# A nanobody against the RovC-like DNA binding domain

The nanobody covered a largely helical surface, where nonpolar side chains lay among charged ones and exposed backbone. That surface belonged to the T6SS transcription factor RovC-like DNA binding domain-containing protein from Alphaproteobacteria. Nothing was measured experimentally: all structures and binding effects were computational predictions.

Target sequence: MADQIAEDFADVPPKNDFVTDYDRQHLKLYARLLDAEADGAPLAEIVKVLFGIDAENEPERAQRLHAGHLGRARWMTENGYRSLIAG

Starting nanobody: EVQLVESGGGVVQPGRSLRLSCAASGFTFSKYAMHWVRQAPGKGLEWIGNIMVDGKTKYNPSLKSLVTISRDDSTNTLYLQMNSLRAEDTAIYYCARIGLGYDDSSDSWGFKHSWGKGTLVTVSS

Numbering is sequential along each chain and follows no antibody scheme. The binder's CDR3 loop reached target residues from Leu27 to Leu34 and from Met76 to Leu84, while CDR1 and CDR2 met target Glu78 and the framework lay against target Tyr81 and Ile85. Each step altered the working design, the best nanobody so far, and was compared with it.

## Step 1: W109E

Glutamate replaced Trp109 in CDR3, whose ring had rested on target Leu27, Lys28 and Ala31. Predicted affinity decreased sharply, and the variant could not be placed reliably. A carboxylate was probably a poor substitute for a broad ring covering nonpolar atoms.

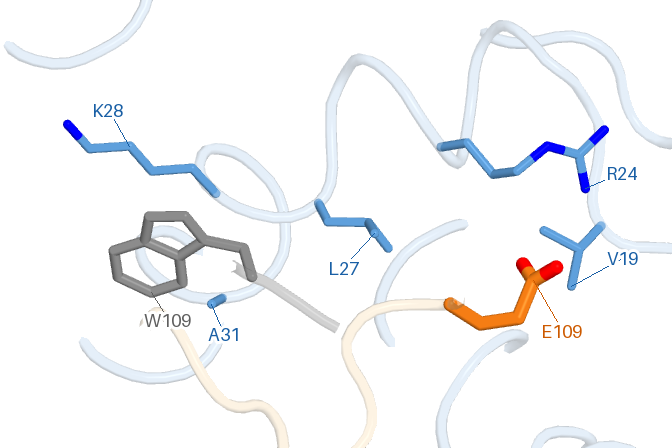
W109E laid onto the earlier pose, with the old side chain gray, the new one orange, and target residues including Leu27, Lys28 and Ala31 blue. The close-ups each come from a single predicted structure, whose polar contacts are dashed; a bond that most other predictions lack is treated as absent in the text.

## Step 2: G99S+G110L

Two CDR3 glycines received side chains: Gly99 had grazed target Thr77, and Gly110 target Leu27. The variant was a poorer predicted binder and was set aside. Ser99 lightly met target Leu34 and Thr77, Leu110 stayed at the fringe of Leu27, and binder Leu100 gained contact with that same leucine. These contacts did not explain the decline, and neither substitution could be blamed alone.

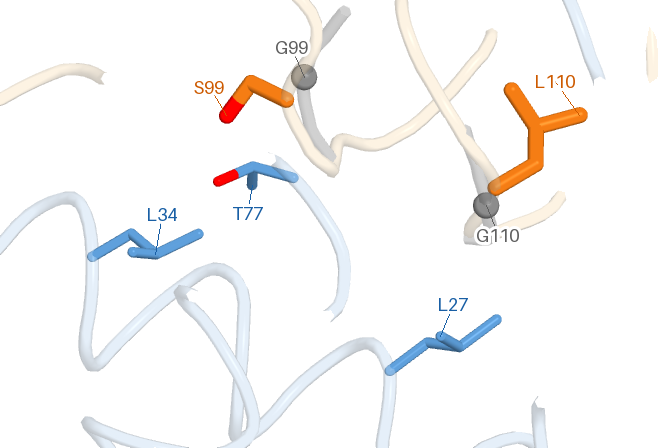
G99S+G110L beside target Leu27, Leu34 and Thr77.

## Step 3: A96G+L100S

Binder Ala96 had only brushed target Leu84, whereas Leu100 sat against target Tyr30, Ala31 and Leu34. Shortening both was predicted to be severely damaging, and no dependable binding arrangement emerged. Losing leucine's hydrophobic bulk was a plausible cause, although glycine might also have loosened the base of CDR3.

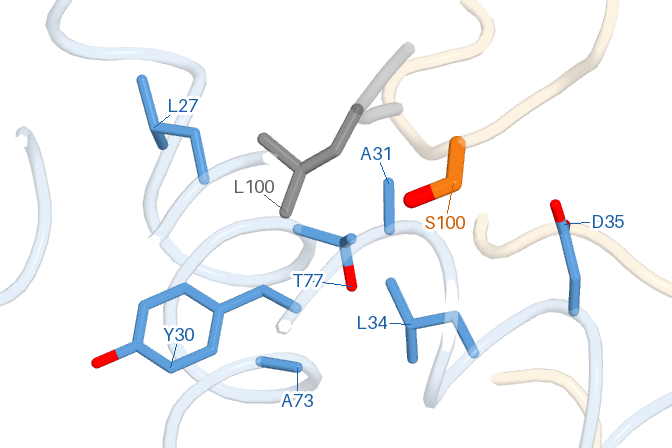
L100S laid onto the earlier pose near target Tyr30, Ala31 and Leu34.

## Step 4: G99P

Proline took the place of binder Gly99, which had made marginal contact with target Thr77. Predicted affinity was lower, and the nanobody's position became uncertain. Proline restricts backbone angles and lacks an amide hydrogen, either of which could have disturbed the shape of CDR3.

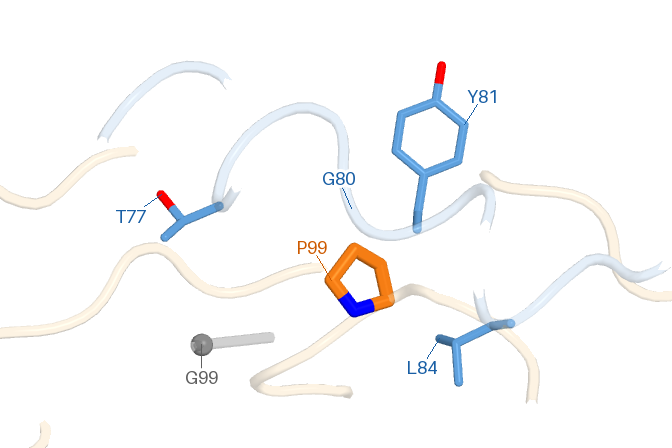
G99P laid onto the earlier pose near target Thr77, Gly80, Tyr81 and Leu84.

## Step 5: K31R+W109Y

Lys31 in CDR1, which had touched target Ala38, became arginine, and binder Trp109, over target Leu27, Lys28 and Ala31, became tyrosine. The pair was predicted to be tolerated, with no clear gain, so the working design stayed as it was. Arg31 only skimmed target Glu37, but Tyr109 kept the tryptophan's partners. This suggested that a different aromatic ring could cover the same patch.

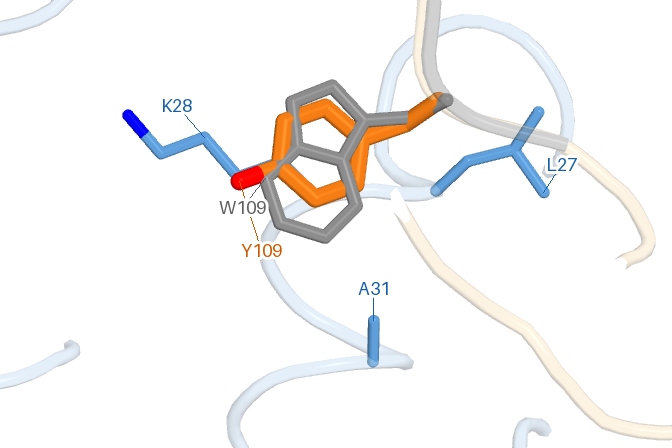
W109Y against target Leu27, Lys28 and Ala31.

## Step 6: I98E

Ile98 of CDR3, nestled against target Gly80, Tyr81 and Leu84, was changed to glutamate. The modelled interface deteriorated badly, leaving no trustworthy placement. Burying a charge means stripping away its water, and this nonpolar patch probably offered nothing in return.

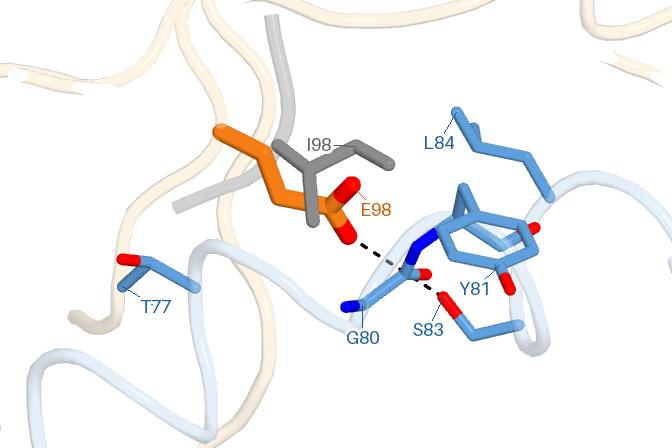
I98E with target Gly80, Tyr81 and Leu84.

## Step 7: L100R

Arginine was substituted for binder Leu100, the neighbour of target Tyr30, Ala31 and Leu34. The result was a far poorer predicted binder with no well-defined bound position. Arginine is large, so the likely trouble was its charge or elongated shape in a hydrophobic site.

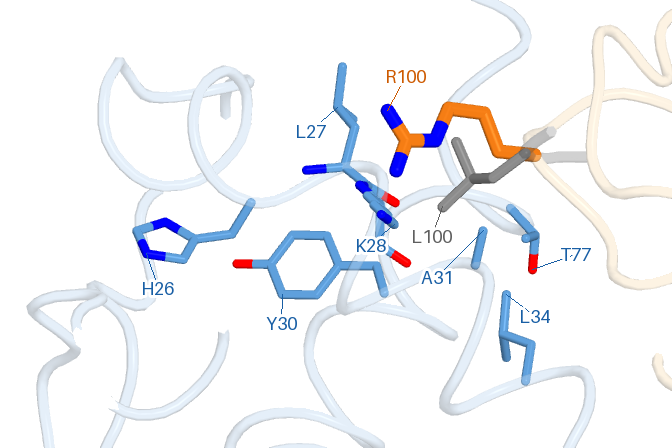
L100R laid onto the earlier pose near target Leu27, Tyr30, Ala31 and Leu34.

## Step 8: H35Y+N50E

His35 in CDR1 had hydrogen-bonded to the backbone of target Thr77 and leaned on Glu78, while Asn50 in CDR2 had bonded to the backbone of target Glu78. With tyrosine and glutamate in their places, predicted affinity decreased greatly, and the complex could not be modelled with confidence. Backbone hydrogen bonds demand precise geometry. Tyrosine may have been too long, and glutamate cannot normally donate to a carbonyl as asparagine can, but the two effects were not separated.

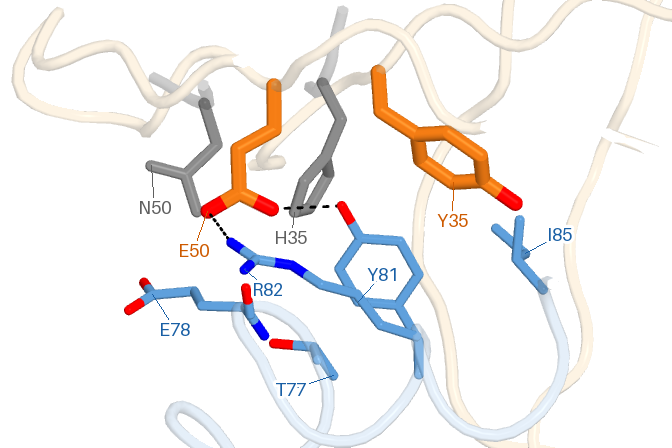
H35Y+N50E near target Thr77, Glu78 and Tyr81.

## Step 9: L100F

Binder Leu100, in contact with target Tyr30, Ala31 and Leu34, became phenylalanine. Predicted affinity increased, and this variant became the working design. Phe100 retained those partners and also reached target Leu27, Met76 and Thr77. Elsewhere, binder Ala33 gained contact with target Glu78, and binder His35 and Val37 with target Leu84. The ring probably filled the space between the helical stretches more fully, while keeping the nonpolar character that serine and arginine lacked.

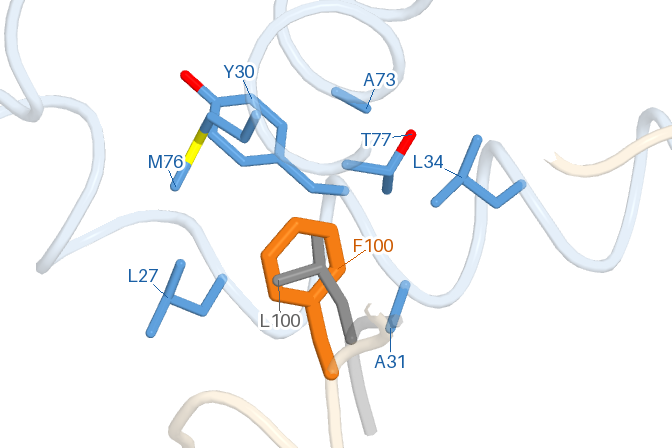
L100F among target Leu27, Tyr30, Ala31, Leu34, Met76 and Thr77.

## Step 10: A33H

Histidine replaced Ala33 of CDR1, which lay against target Glu78. The substitution was predicted to be highly damaging, and no reliable pose was obtained. A space that suited a methyl group may have been too tight for an imidazole ring.

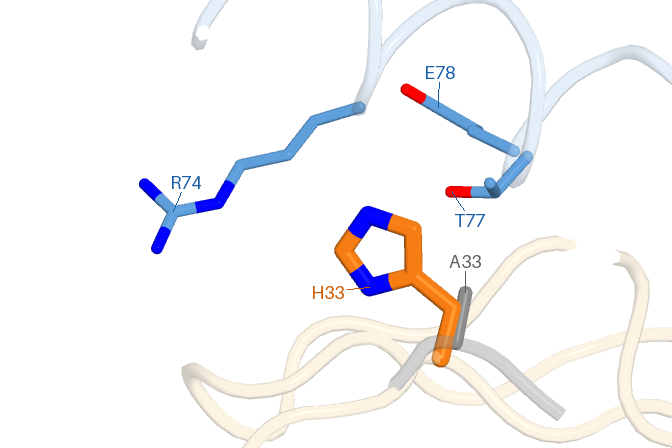
A33H beside target Arg74, Thr77 and Glu78.

## Step 11: H113Q

His113 in CDR3 had touched target Ser83 and Leu84, hydrogen-bonding to both the side chain and backbone of Ser83. With glutamine there, predicted affinity was much lower. The variant's placement was uncertain, so contacts could not explain the loss. Perhaps the flexible, polar amide neither reproduced histidine's bonds nor covered the target leucine well.

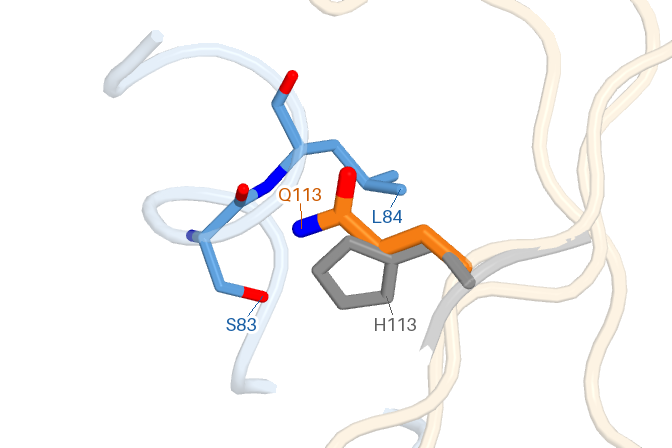
H113Q laid onto the earlier pose beside target Ser83 and Leu84.

## Step 12: H113L

The same histidine, bonded to target Ser83 and touching Leu84, was next exchanged for leucine. The modelled interface improved, and H113L was carried forward. Leu113 kept only the Leu84 contact. Binder Thr28 gained a hydrogen bond to the backbone of target Ala38, and binder Val37 and Trp47 gained contact with target Ile85, while binder His35, Val37 and Trp115 lost target Leu84. The bonds to Ser83 were thus dispensable, probably because nonpolar packing and a resettled interface compensated for them.

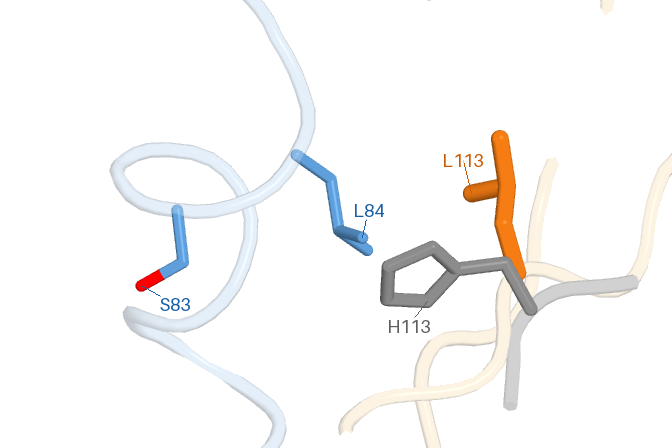
H113L beside target Ser83 and Leu84.

## Step 13: G99T

Threonine was introduced at binder Gly99, on the edge of target Thr77. This made a better predicted binder, which became the working design. Thr99 still only grazed Thr77, so the contacts left the gain unexplained. Its branched side chain might have steadied a useful loop shape in a way that proline, or serine paired with G110L, did not.

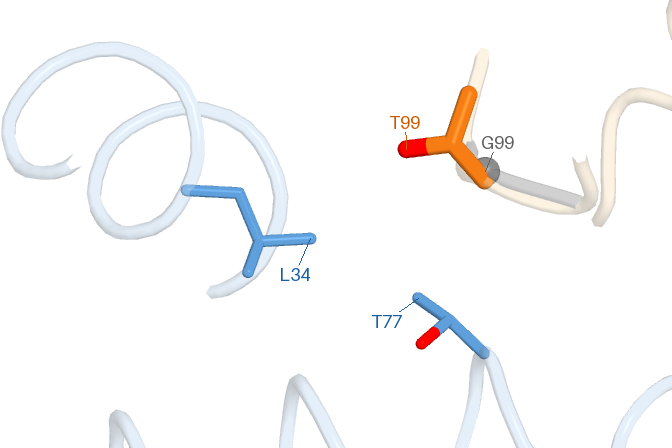
G99T near target Leu34 and Thr77.

## Step 14: F111V

Phe111 of CDR3, spread across target Val19, Met76, Gly80, Ser83 and Leu84, was reduced to valine. Predicted affinity decreased. Val111 met target Tyr81, Leu84 and Ile85, and binder Phe100 also reached Leu84. However, binder Val37, Trp47 and Ile98 lost target Ile85, Tyr81 and Gly80, respectively. Valine was probably too short to fill this site without disturbing neighbouring contacts.

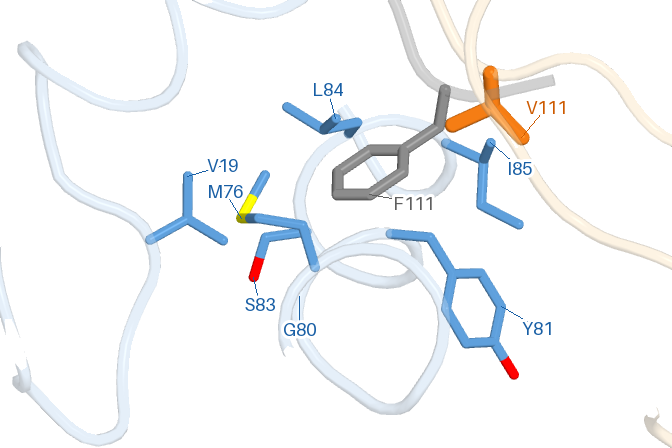
F111V with target Val19, Met76, Tyr81, Leu84 and Ile85.

## Step 15: W109D

Aspartate replaced binder Trp109, which covered target Leu27, Lys28 and Ala31. The modelled interface deteriorated severely. Asp109 scarcely reached Leu27, although binder Phe100 gained target Ala73 and binder Tyr102 gained target Ala31 and Arg32. Together with the glutamate and tyrosine variants, this pointed to a preference for an aromatic face over an acid.

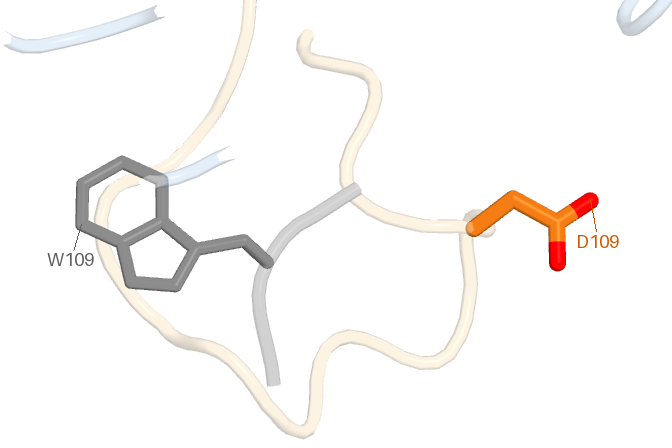
W109D with the old binder laid onto the new pose and no target residue close enough to be drawn.

## Step 16: Y32D

Tyr32 in CDR1, resting on target Ala38, became aspartate. The variant was a much poorer predicted binder. Asp32 found no consistent partner, and binder Ile98 lost target Gly80, though binder Lys31 gained a hydrogen bond to the backbone of target Glu37. Removing the ring likely cost packing, and nearby target Asp35 may have repelled the new charge.

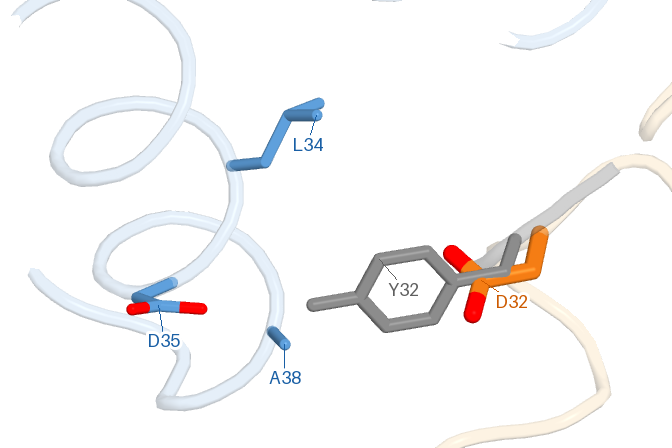
Y32D near target Leu34, Asp35 and Ala38.

## Step 17: F111L

Leucine stood in for binder Phe111 and its contacts with target Val19, Met76, Gly80, Ser83 and Leu84. Predicted affinity was essentially unchanged, and the working design kept phenylalanine. Leu111 held only Leu84, while binder Phe100 gained target Ala73. Leucine reaches farther than valine and apparently supplied enough hydrophobic bulk, even with a narrower footprint than the ring.

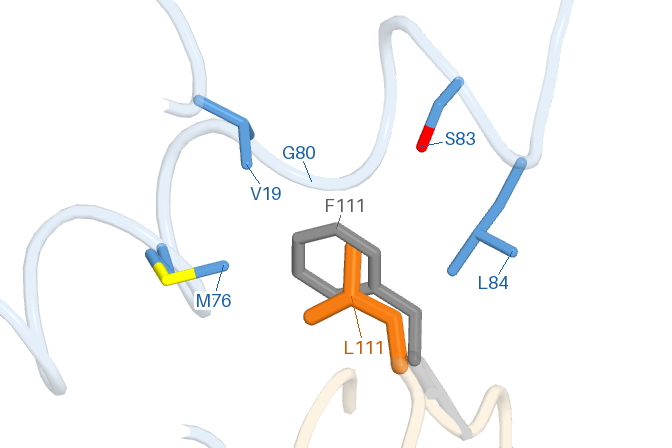
F111L with target Val19, Met76, Gly80, Ser83 and Leu84.

## Step 18: M52A+G110K

Met52 in CDR2 had lain against target Glu78, and Gly110 in CDR3 had brushed target Leu27. Changing them to alanine and lysine was predicted to be advantageous, and both were kept. Ala52 still met Glu78 and Lys110 hardly engaged Leu27, so the contacts offered no clear explanation. Reduced crowding or a changed loop preference was possible, but neither substitution was tested alone.

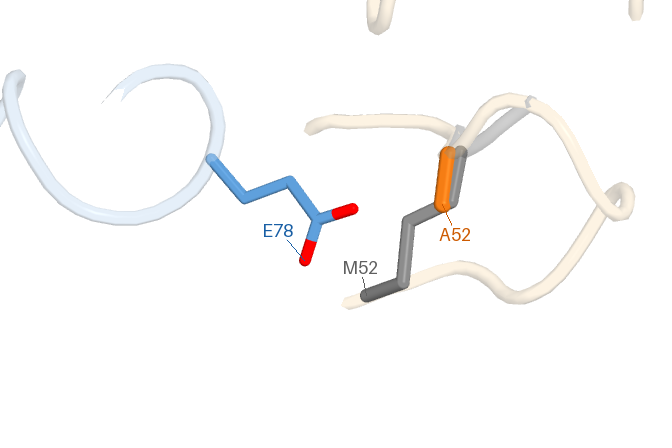
M52A beside target Glu78.

## The final design

The best design carried M52A+G99T+L100F+G110K+H113L. It was a far better predicted binder than the starting nanobody, and its interface was modelled with confidence.

Final nanobody: EVQLVESGGGVVQPGRSLRLSCAASGFTFSKYAMHWVRQAPGKGLEWIGNIAVDGKTKYNPSLKSLVTISRDDSTNTLYLQMNSLRAEDTAIYYCARITFGYDDSSDSWKFKLSWGKGTLVTVSS

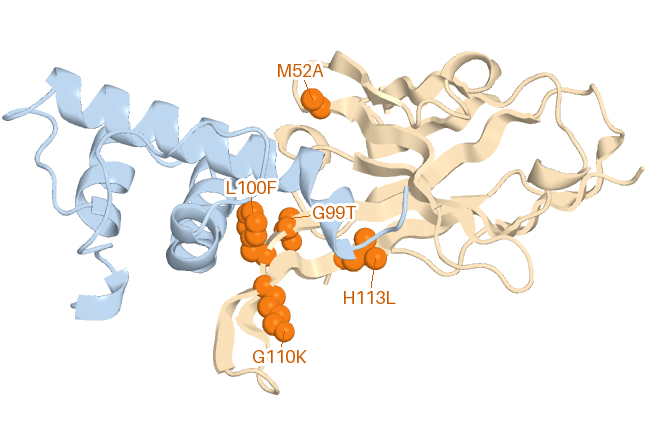
The final complex, with the target pale blue, the binder pale orange and side chains that differ from the start as orange spheres.

## What this target wants from a binder

The predictions favored a hydrophobic CDR3 spanning both helical stretches. Binder Phe100 bridged target Leu27, Tyr30, Ala31 and Leu34 to Met76 and Thr77, while binder Ile98 covered target Gly80, Tyr81 and Leu84. Position 109 suited an aromatic ring, either tryptophan or apparently tyrosine. Position 111 suited phenylalanine or leucine, and position 113 did best with leucine against target Leu84. Threonine was preferred at 99 despite little direct contact.

Around that core, the favored designs kept binder His35 and Asn50 bonded to the target backbone, a small alanine at 33, and framework Val37 and Trp47 against target Ile85. Binder Tyr32 covered target Leu34 and Ala38 in the final model and hydrogen-bonded to Asp35. Binder Ala52 and Lys110 were supported only as a pair.

The predictions argued against acids at binder positions 32, 98 and 109, arginine at 100, proline at 99, histidine at 33, valine at 111 and glutamine at 113, as well as the pairs G99S+G110L, A96G+L100S and H35Y+N50E. Overall, they favored filling the nonpolar patches with well-sized, uncharged side chains while preserving the hydrogen bonds to the backbone of target Thr77 and Glu78.